The target is the bacterial hydrogenase assembly protein HypC: MCLAIPMKIKIIRGEFAQVEAGRLKRQINIQLLSSLKKGDYVIVHAGFAIKKLDPEQAKETLRMFDEIH

The starting binder is a 124-residue nanobody (VHH): QVQLQESGGGLVQAGGSLRLSCATSTHISDFVLMAWFRQAPGKEREFVAVLIWDGDITDYANSVKNRFTISRDNAKNTVYLQMNSLKPEDTAVYYCAALDKSNAGSPNPRLSNWGQGTQVTVSS

Modelled complex:
Amino acid sequence: MCLAIPMKIKIIRGEFAQVEAGRLKRQINIQLLSSLKKGDYVIVHAGFAIKKLDPEQAKETLRMFDEIH
Amino acid sequence: QVQLQESGGGLVQAGGSLRLSCATSTHISDFVLMAWFRQAPGKEREFVAVLIWDGDITDYANSVKNRFTISRDNAKNTVYLQMNSLKPEDTAVYYCAALDKSNAGSPNPRLSNWGQGTQVTVSS
């Protein structure tokens, strides 16, 4: 089982958003979630945002990734 | 080309139940995920539920959580949406959509396959 890294929404353009996690940058489809905005953190699967994390969940998950490396 | 066909819609009283079906023209294992959306008159289309093949992960819009259940029957190449405790605000055209494996590698993946929709009307 892989631990999914939270990605931060930087730009929203229609059905797509640009997201970042450290050096990782990509464009993803956001049709499966509602009410996303710049600064939100999401979990991505197959190029789709599939879950929006609240700020505390995002911070805790990012701390876990930092502890692993 | 993959074709999706919704069925099972109709008129039901508030508190009732319906099960929608989304039948596919190809083997259901050819998909990465399938999702249900709905569009009520005068509103934008909204996400309802998703089933992700890898891990059998499901998720739901808050407005339908604990009332709707998405599932699949691989032998019948069909995805279902079981809708319980229906409310008048659930009245909408329901669409199924899919991401097939061939499109999952695209730099800009889209839900490439959509059904024609099935009407659900919940009377008070």

The site on HypC comprises strand residues F16, Q27, N29, H45, F48 and I50 and loop residues E15, Q31, L32, A46 and G47. At the start, the binder's CDR3 loop meets target E15, F16, Q27, N29, G47 and F48, while CDR2 covers L32, H45 and I50. CDR1 also reaches target L32, and the framework rests against Q31 and L32.

Residues are numbered sequentially along each chain, not by an antibody scheme. Each mutant is made from the best binder so far, called the template, and compared with it. All structures and binding effects are computed estimates, presumably reasonable but not measured.

## Mutant 1: N108Y

The N108Y mutant's predicted binding parallels that of the template. In CDR3, N108 lies against target F16 and hydrogen-bonds to Q27. The tyrosine packs against both but lacks the hydrogen bond, so added ring contact may offset the lost polar interaction. The template keeps N108.

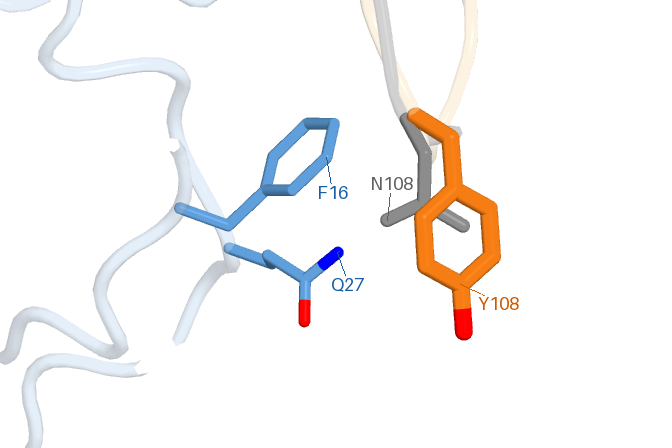
N108Y is shown with the old side chain in gray, the new one in orange, and target F16 and Q27 in blue. In every panel, a dashed line is a polar contact in that particular model; a bond that most other predictions lack is treated as absent in the text.

## Mutant 2: D59E and L111S

Together, D59E and L111S are predicted to be detrimental to binding. In the template, D59 of CDR2 only grazes target I50, whereas L111 of CDR3 rests on target F48. The mutant cannot be placed reliably on HypC, so its contacts are unknown. Loss of nonpolar cover for F48 is a plausible cause, but the changes are not separated, and neither is kept.

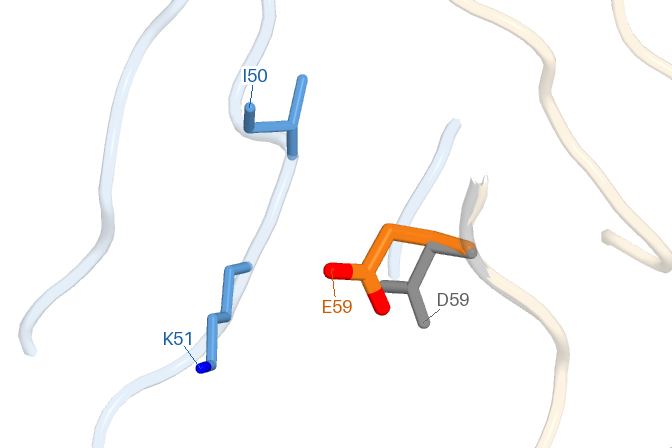
D59E is shown near target I50 and K51, with the mutant laid onto the template's pose.

## Mutant 3: R110V

The R110V mutant is expected to bind about as strongly as the template. R110 in CDR3 forms a salt bridge with target E15 and leans on F16, while valine makes only marginal contact with target F16, N29 and F48. The salt bridge therefore seems to add little, as is common for charge pairs that compete with water. R110 stays.

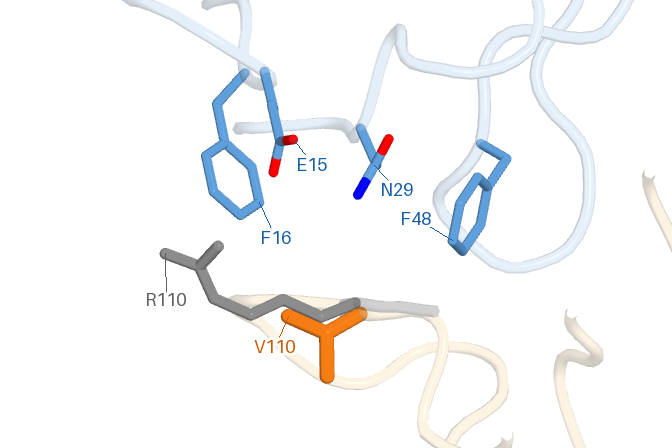
R110V is shown with target E15, F16, N29 and F48.

## Mutant 4: L111F

In predicted binding, the L111F mutant outperforms the template. Phenylalanine preserves this CDR3 position's contact with target F48 and also reaches Q31. The larger aromatic side chain probably fills the space beside F48 more completely while remaining nonpolar. This mutant becomes the template.

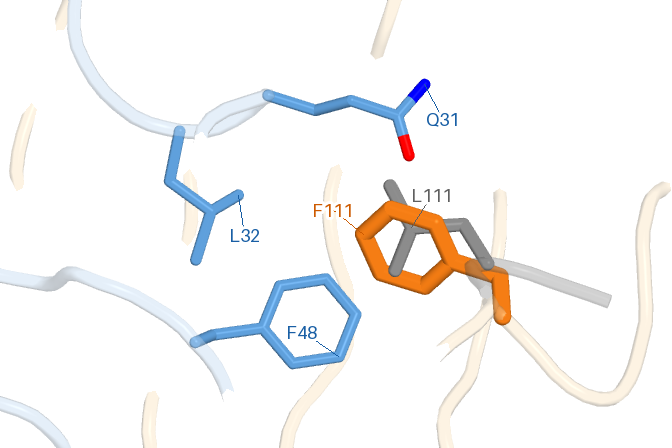
L111F is shown with target Q31, L32 and F48.

## Mutant 5: L33F, G55L and S106G

The combination of L33F, G55L and S106G is computed to be beneficial for binding. In CDR1, L33 only brushes target L32 in the current template, whereas F33 packs against L32 and F48. In CDR2, G55 has no stable contact, but L55 lies on target H45, and neighboring binder D54 switches from packing against H45 to hydrogen-bonding with it. CDR3 position 106 makes no persistent contact before or after.

Fuller coverage of target L32, H45 and F48 is a likely explanation, although no single change can be credited. All three are carried forward.

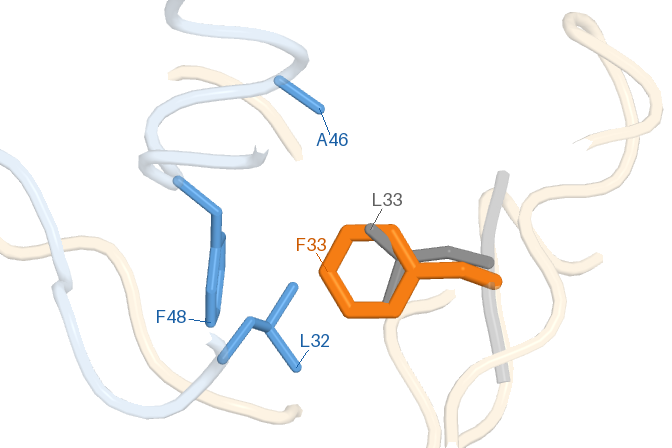
L33F is shown with target L32, A46 and F48.

## Mutant 6: I52M and S102A

With I52M and S102A, the nanobody is predicted to bind more strongly than the template. CDR2 residue 52 sits against target I50 as either isoleucine or methionine, and CDR3 residue 102 has no lasting contact in either form. Elsewhere, binder F33 gains packing with target H45 and A46, binder D54 regains packing with H45, and binder F111 loses its contact with target Q31.

The flexible, unbranched methionine may let the loops settle closer around H45, though an indirect effect of A102 is also possible. Both changes enter the template.

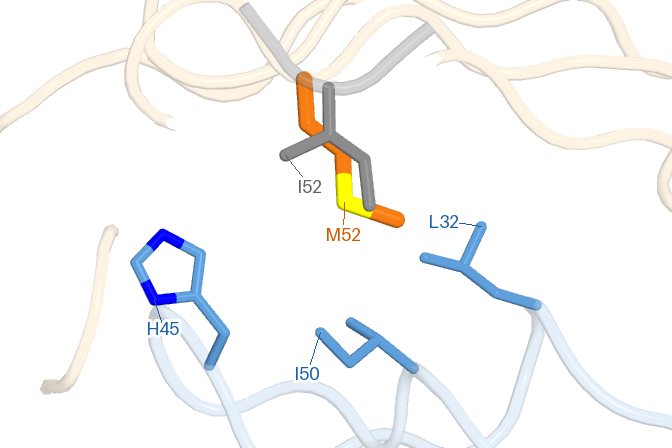
I52M is shown with target L32, H45 and I50.

## Mutant 7: L55T

The L55T mutant underperforms the template in modelled binding. L55 in CDR2 packs against target H45, which the shorter, more polar threonine hardly reaches. This suggests that the position needs enough hydrocarbon to cover the histidine ring. L55 is retained.

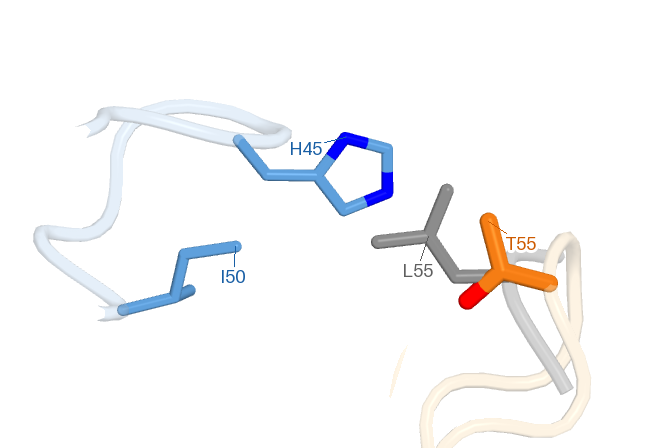
L55T is shown with target H45 and I50.

## Mutant 8: L99E

For predicted binding, L99E is severely detrimental. L99 in CDR3 rests on target F48, and glutamate keeps little of that contact. The backbone hydrogen bond between binder G105 and target A46 also disappears. New packing of binder F33 on target I50 and binder P109 on target N29 does not compensate. A carboxylate is probably costly to shield from water beside F48 and may unsettle the loop. The change is dropped.

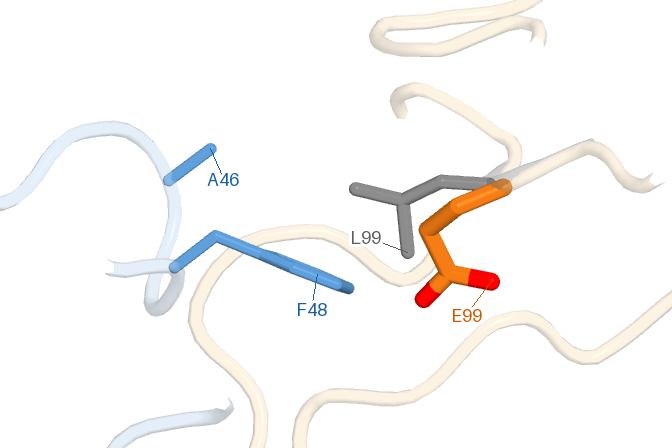
L99E is shown with target A46 and F48.

## Mutant 9: W53L and P109A

The mutant carrying W53L and P109A is expected to bind more strongly than the template. CDR2 position 53 has no stable target contact with either side chain. In CDR3, A109 keeps the proline's backbone hydrogen bond to target N29 and its packing with G47 and F48, but gives up contact with I28. These contacts do not explain the gain, which could come from either change. Both are adopted.

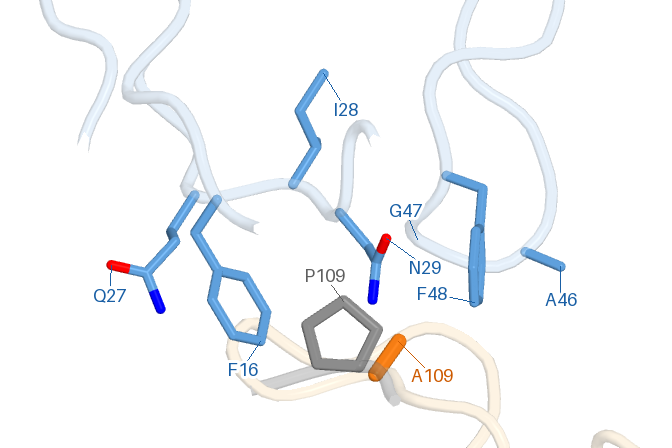
P109A is shown with target F16, Q27, I28, N29, A46, G47 and F48.

## Mutant 10: D54K and A104L

With D54K and A104L, predicted binding falls far below that of the template. D54 in CDR2 both hydrogen-bonds to target H45 and packs against it, whereas lysine finds no steady partner. CDR3 residue 104 only skims target A46 in either form, but adjacent binder G105 loses its backbone bond to A46.

Unlike aspartate, a charged lysine side chain cannot accept a hydrogen bond from histidine, and the bulkier L104 may displace the loop. Either could account for the decline, and neither change is kept.

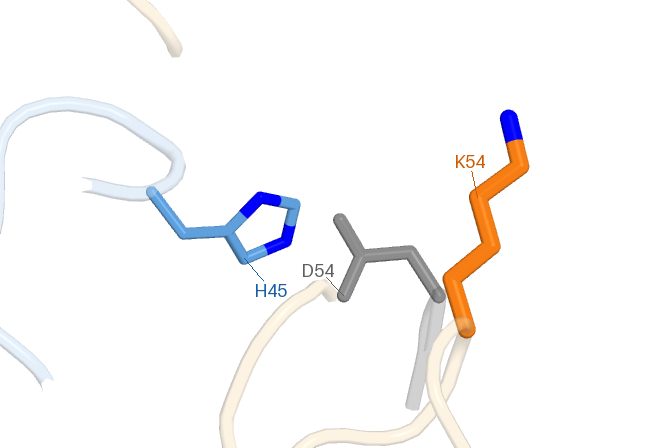
D54K is shown with target H45.

## Mutant 11: V50I and L55I

The CDR2 changes V50I and L55I are together roughly neutral for computed binding. Binder residue 50 still meets target L32, and residue 55 still covers target H45, although binder F33 no longer packs against L32. Both positions appear to tolerate a similar aliphatic side chain. Since isoleucine and threonine are both beta-branched, the earlier L55T penalty more likely reflects size or polarity than branching. The template is unchanged.

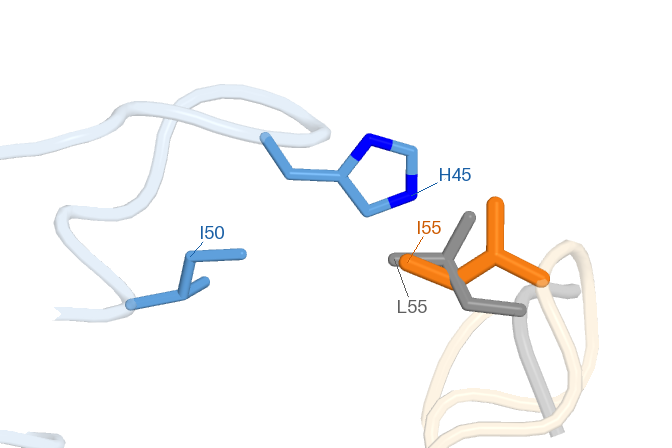
L55I is shown with target H45 and I50.

## Mutant 12: L99F

The L99F mutant is predicted to bind about as well as the template. In CDR3, F99 maintains contact with target F48 and adds A46. Meanwhile, binder F33 loses its packing with A46, and binder N108 loses its hydrogen bond to target Q27. Taken with L99E, this suggests that nonpolar character matters here, while extra size merely redistributes contacts. L99 stays.

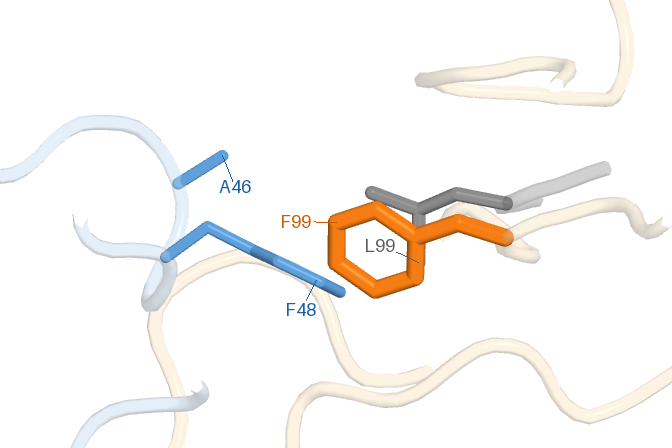
L99F is shown with target A46 and F48.

## Mutant 13: F33K, L55T and G105R

The mutant combining F33K, L55T and G105R greatly underperforms the template in predicted binding. In the template, F33 of CDR1 spans target L32, H45, A46 and F48, L55 of CDR2 covers H45, and G105 of CDR3 bonds to the A46 backbone. No dependable arrangement of the mutant complex emerges.

L55T is already unfavorable alone. Lysine would also bring charge to a largely nonpolar patch, and arginine may not suit a backbone shape available to glycine, but their shares of the loss are unknown. All three are discarded.

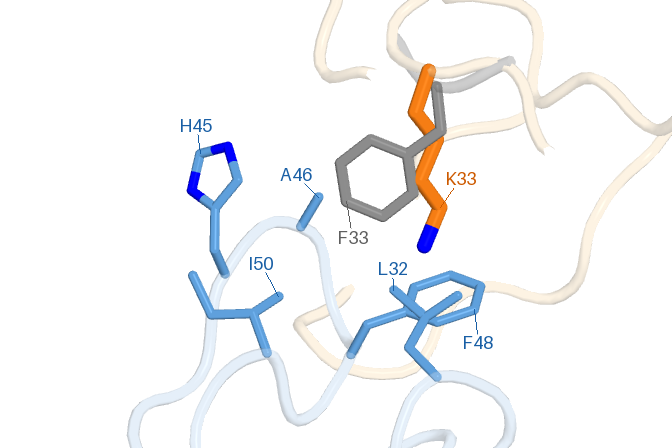
F33K is shown near target L32, H45, A46, F48 and I50, with the mutant laid onto the template's pose.

## Mutant 14: F33V, M52L and R110G

Jointly, F33V, M52L and R110G are highly detrimental to modelled binding. V33 in CDR1 reaches only target F48, giving up L32, H45 and A46. L52 in CDR2 keeps target I50 and adds H45, while CDR3 residue 110 grazes target N29 and F48 both before and after. Binder G105 and A109 lose their backbone bonds to target A46 and N29, respectively, and A109 stops packing against F48.

Valine may leave a gap at the center of the interface, and glycine may loosen CDR3 in a way that R110V does not. The effects cannot be separated, and the template stands.

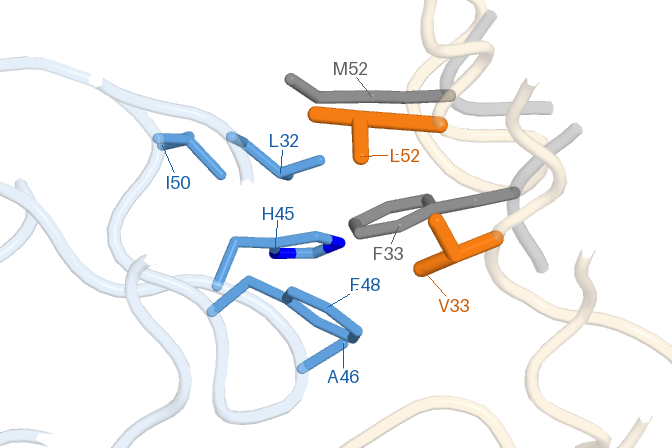
F33V and M52L are shown with target L32, H45, A46, F48 and I50.

## Mutant 15: F111Y

The F111Y mutant is expected to bind far less strongly than the template. At this stage F111 in CDR3 packs against target L32 and F48, and tyrosine retains only F48. The side chains differ by just a hydroxyl, which presumably either does not fit or is poorly solvated in these nonpolar surroundings. F111 is retained.

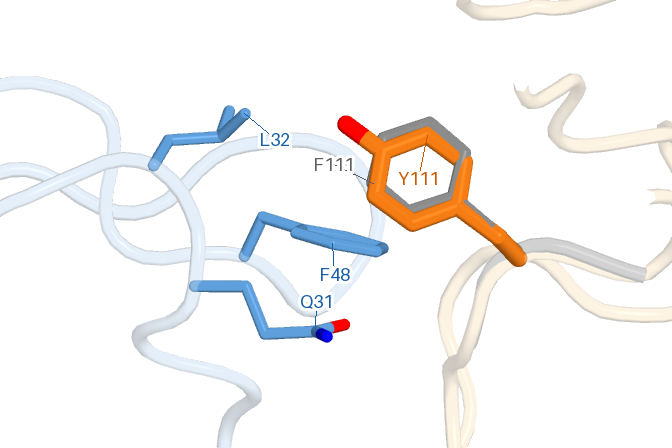
F111Y is shown with target Q31, L32 and F48.

## Mutant 16: P107S and A109K

With the CDR3 changes P107S and A109K, predicted binding trails that of the template by a wide margin. The backbone of P107 hydrogen-bonds to target Q27, whereas S107 has no stable contact, and binder N108 also loses its bond to Q27. K109 keeps the backbone bond to target N29 and the contact with G47, but trades F48 for F16. A salt bridge between binder R110 and target E15 returns without making up the loss.

Removing the rigid proline may relax the loop, and lysine may fit poorly where alanine and proline sit against F48. Neither change is carried forward.

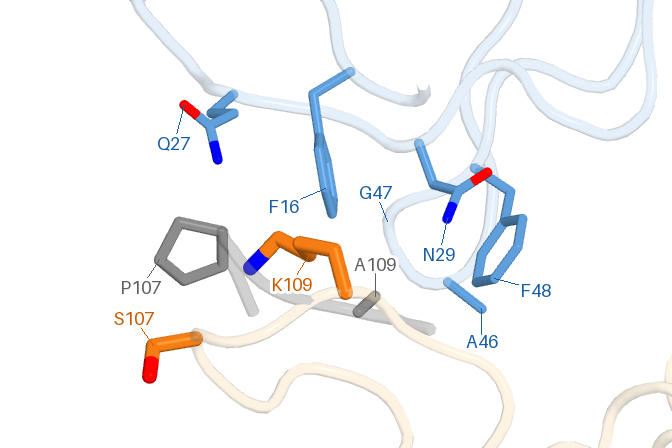
A109K and P107S are shown with target F16, Q27, N29, A46, G47 and F48.

## Final design

The best design is mutant 9, which carries L33F, I52M, W53L, G55L, S102A, S106G, P109A and L111F. It is predicted to bind far better than the starting nanobody, and its interface is modelled with confidence.

Its sequence is: QVQLQESGGGLVQAGGSLRLSCATSTHISDFVFMAWFRQAPGKEREFVAVLMLDLDITDYANSVKNRFTISRDNAKNTVYLQMNSLKPEDTAVYYCAALDKANAGGPNARFSNWGQGTQVTVSS

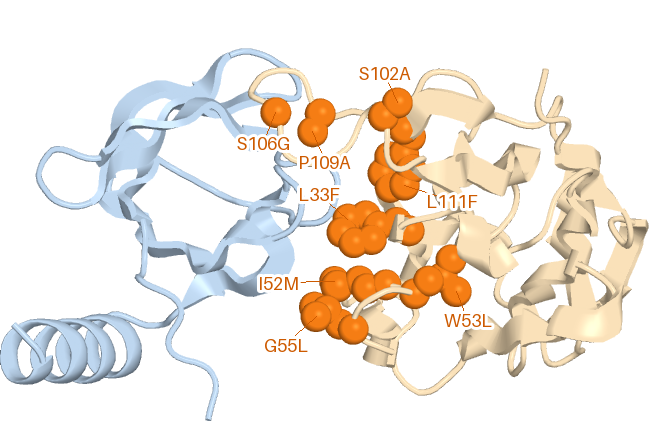
The final complex is shown with HypC in pale blue, the binder in pale orange, and side chains that differ from the start as orange spheres.

## What HypC wants from a binder

The predictions favor close nonpolar coverage of target L32 and F48. Phenylalanine suits binder positions 33 and 111, and either leucine or phenylalanine serves at 99. Binder F47 and V50 add cover for target L32, and M52 lies on target I50. In the framework, F37 meets target Q31 and R45 forms a salt bridge with target E15, though neither contribution is tested.

At target H45, the favored arrangement pairs a hydrogen-bonding aspartate at binder position 54 with leucine or isoleucine at 55. In CDR3, it preserves the backbone bonds from G105, P107 and A109 to target A46, Q27 and N29, respectively, with a compact side chain at 109. The side chains at 108 and 110 appear more permissive, at least in the starting design.

The predictions most directly disfavor a negative charge at binder position 99, an added hydroxyl at 111 and a short polar residue at 55. Evidence from combined changes also argues against a small or charged residue at 33, lysine at 54 or 109, and substitutions that disturb the CDR3 backbone bonds.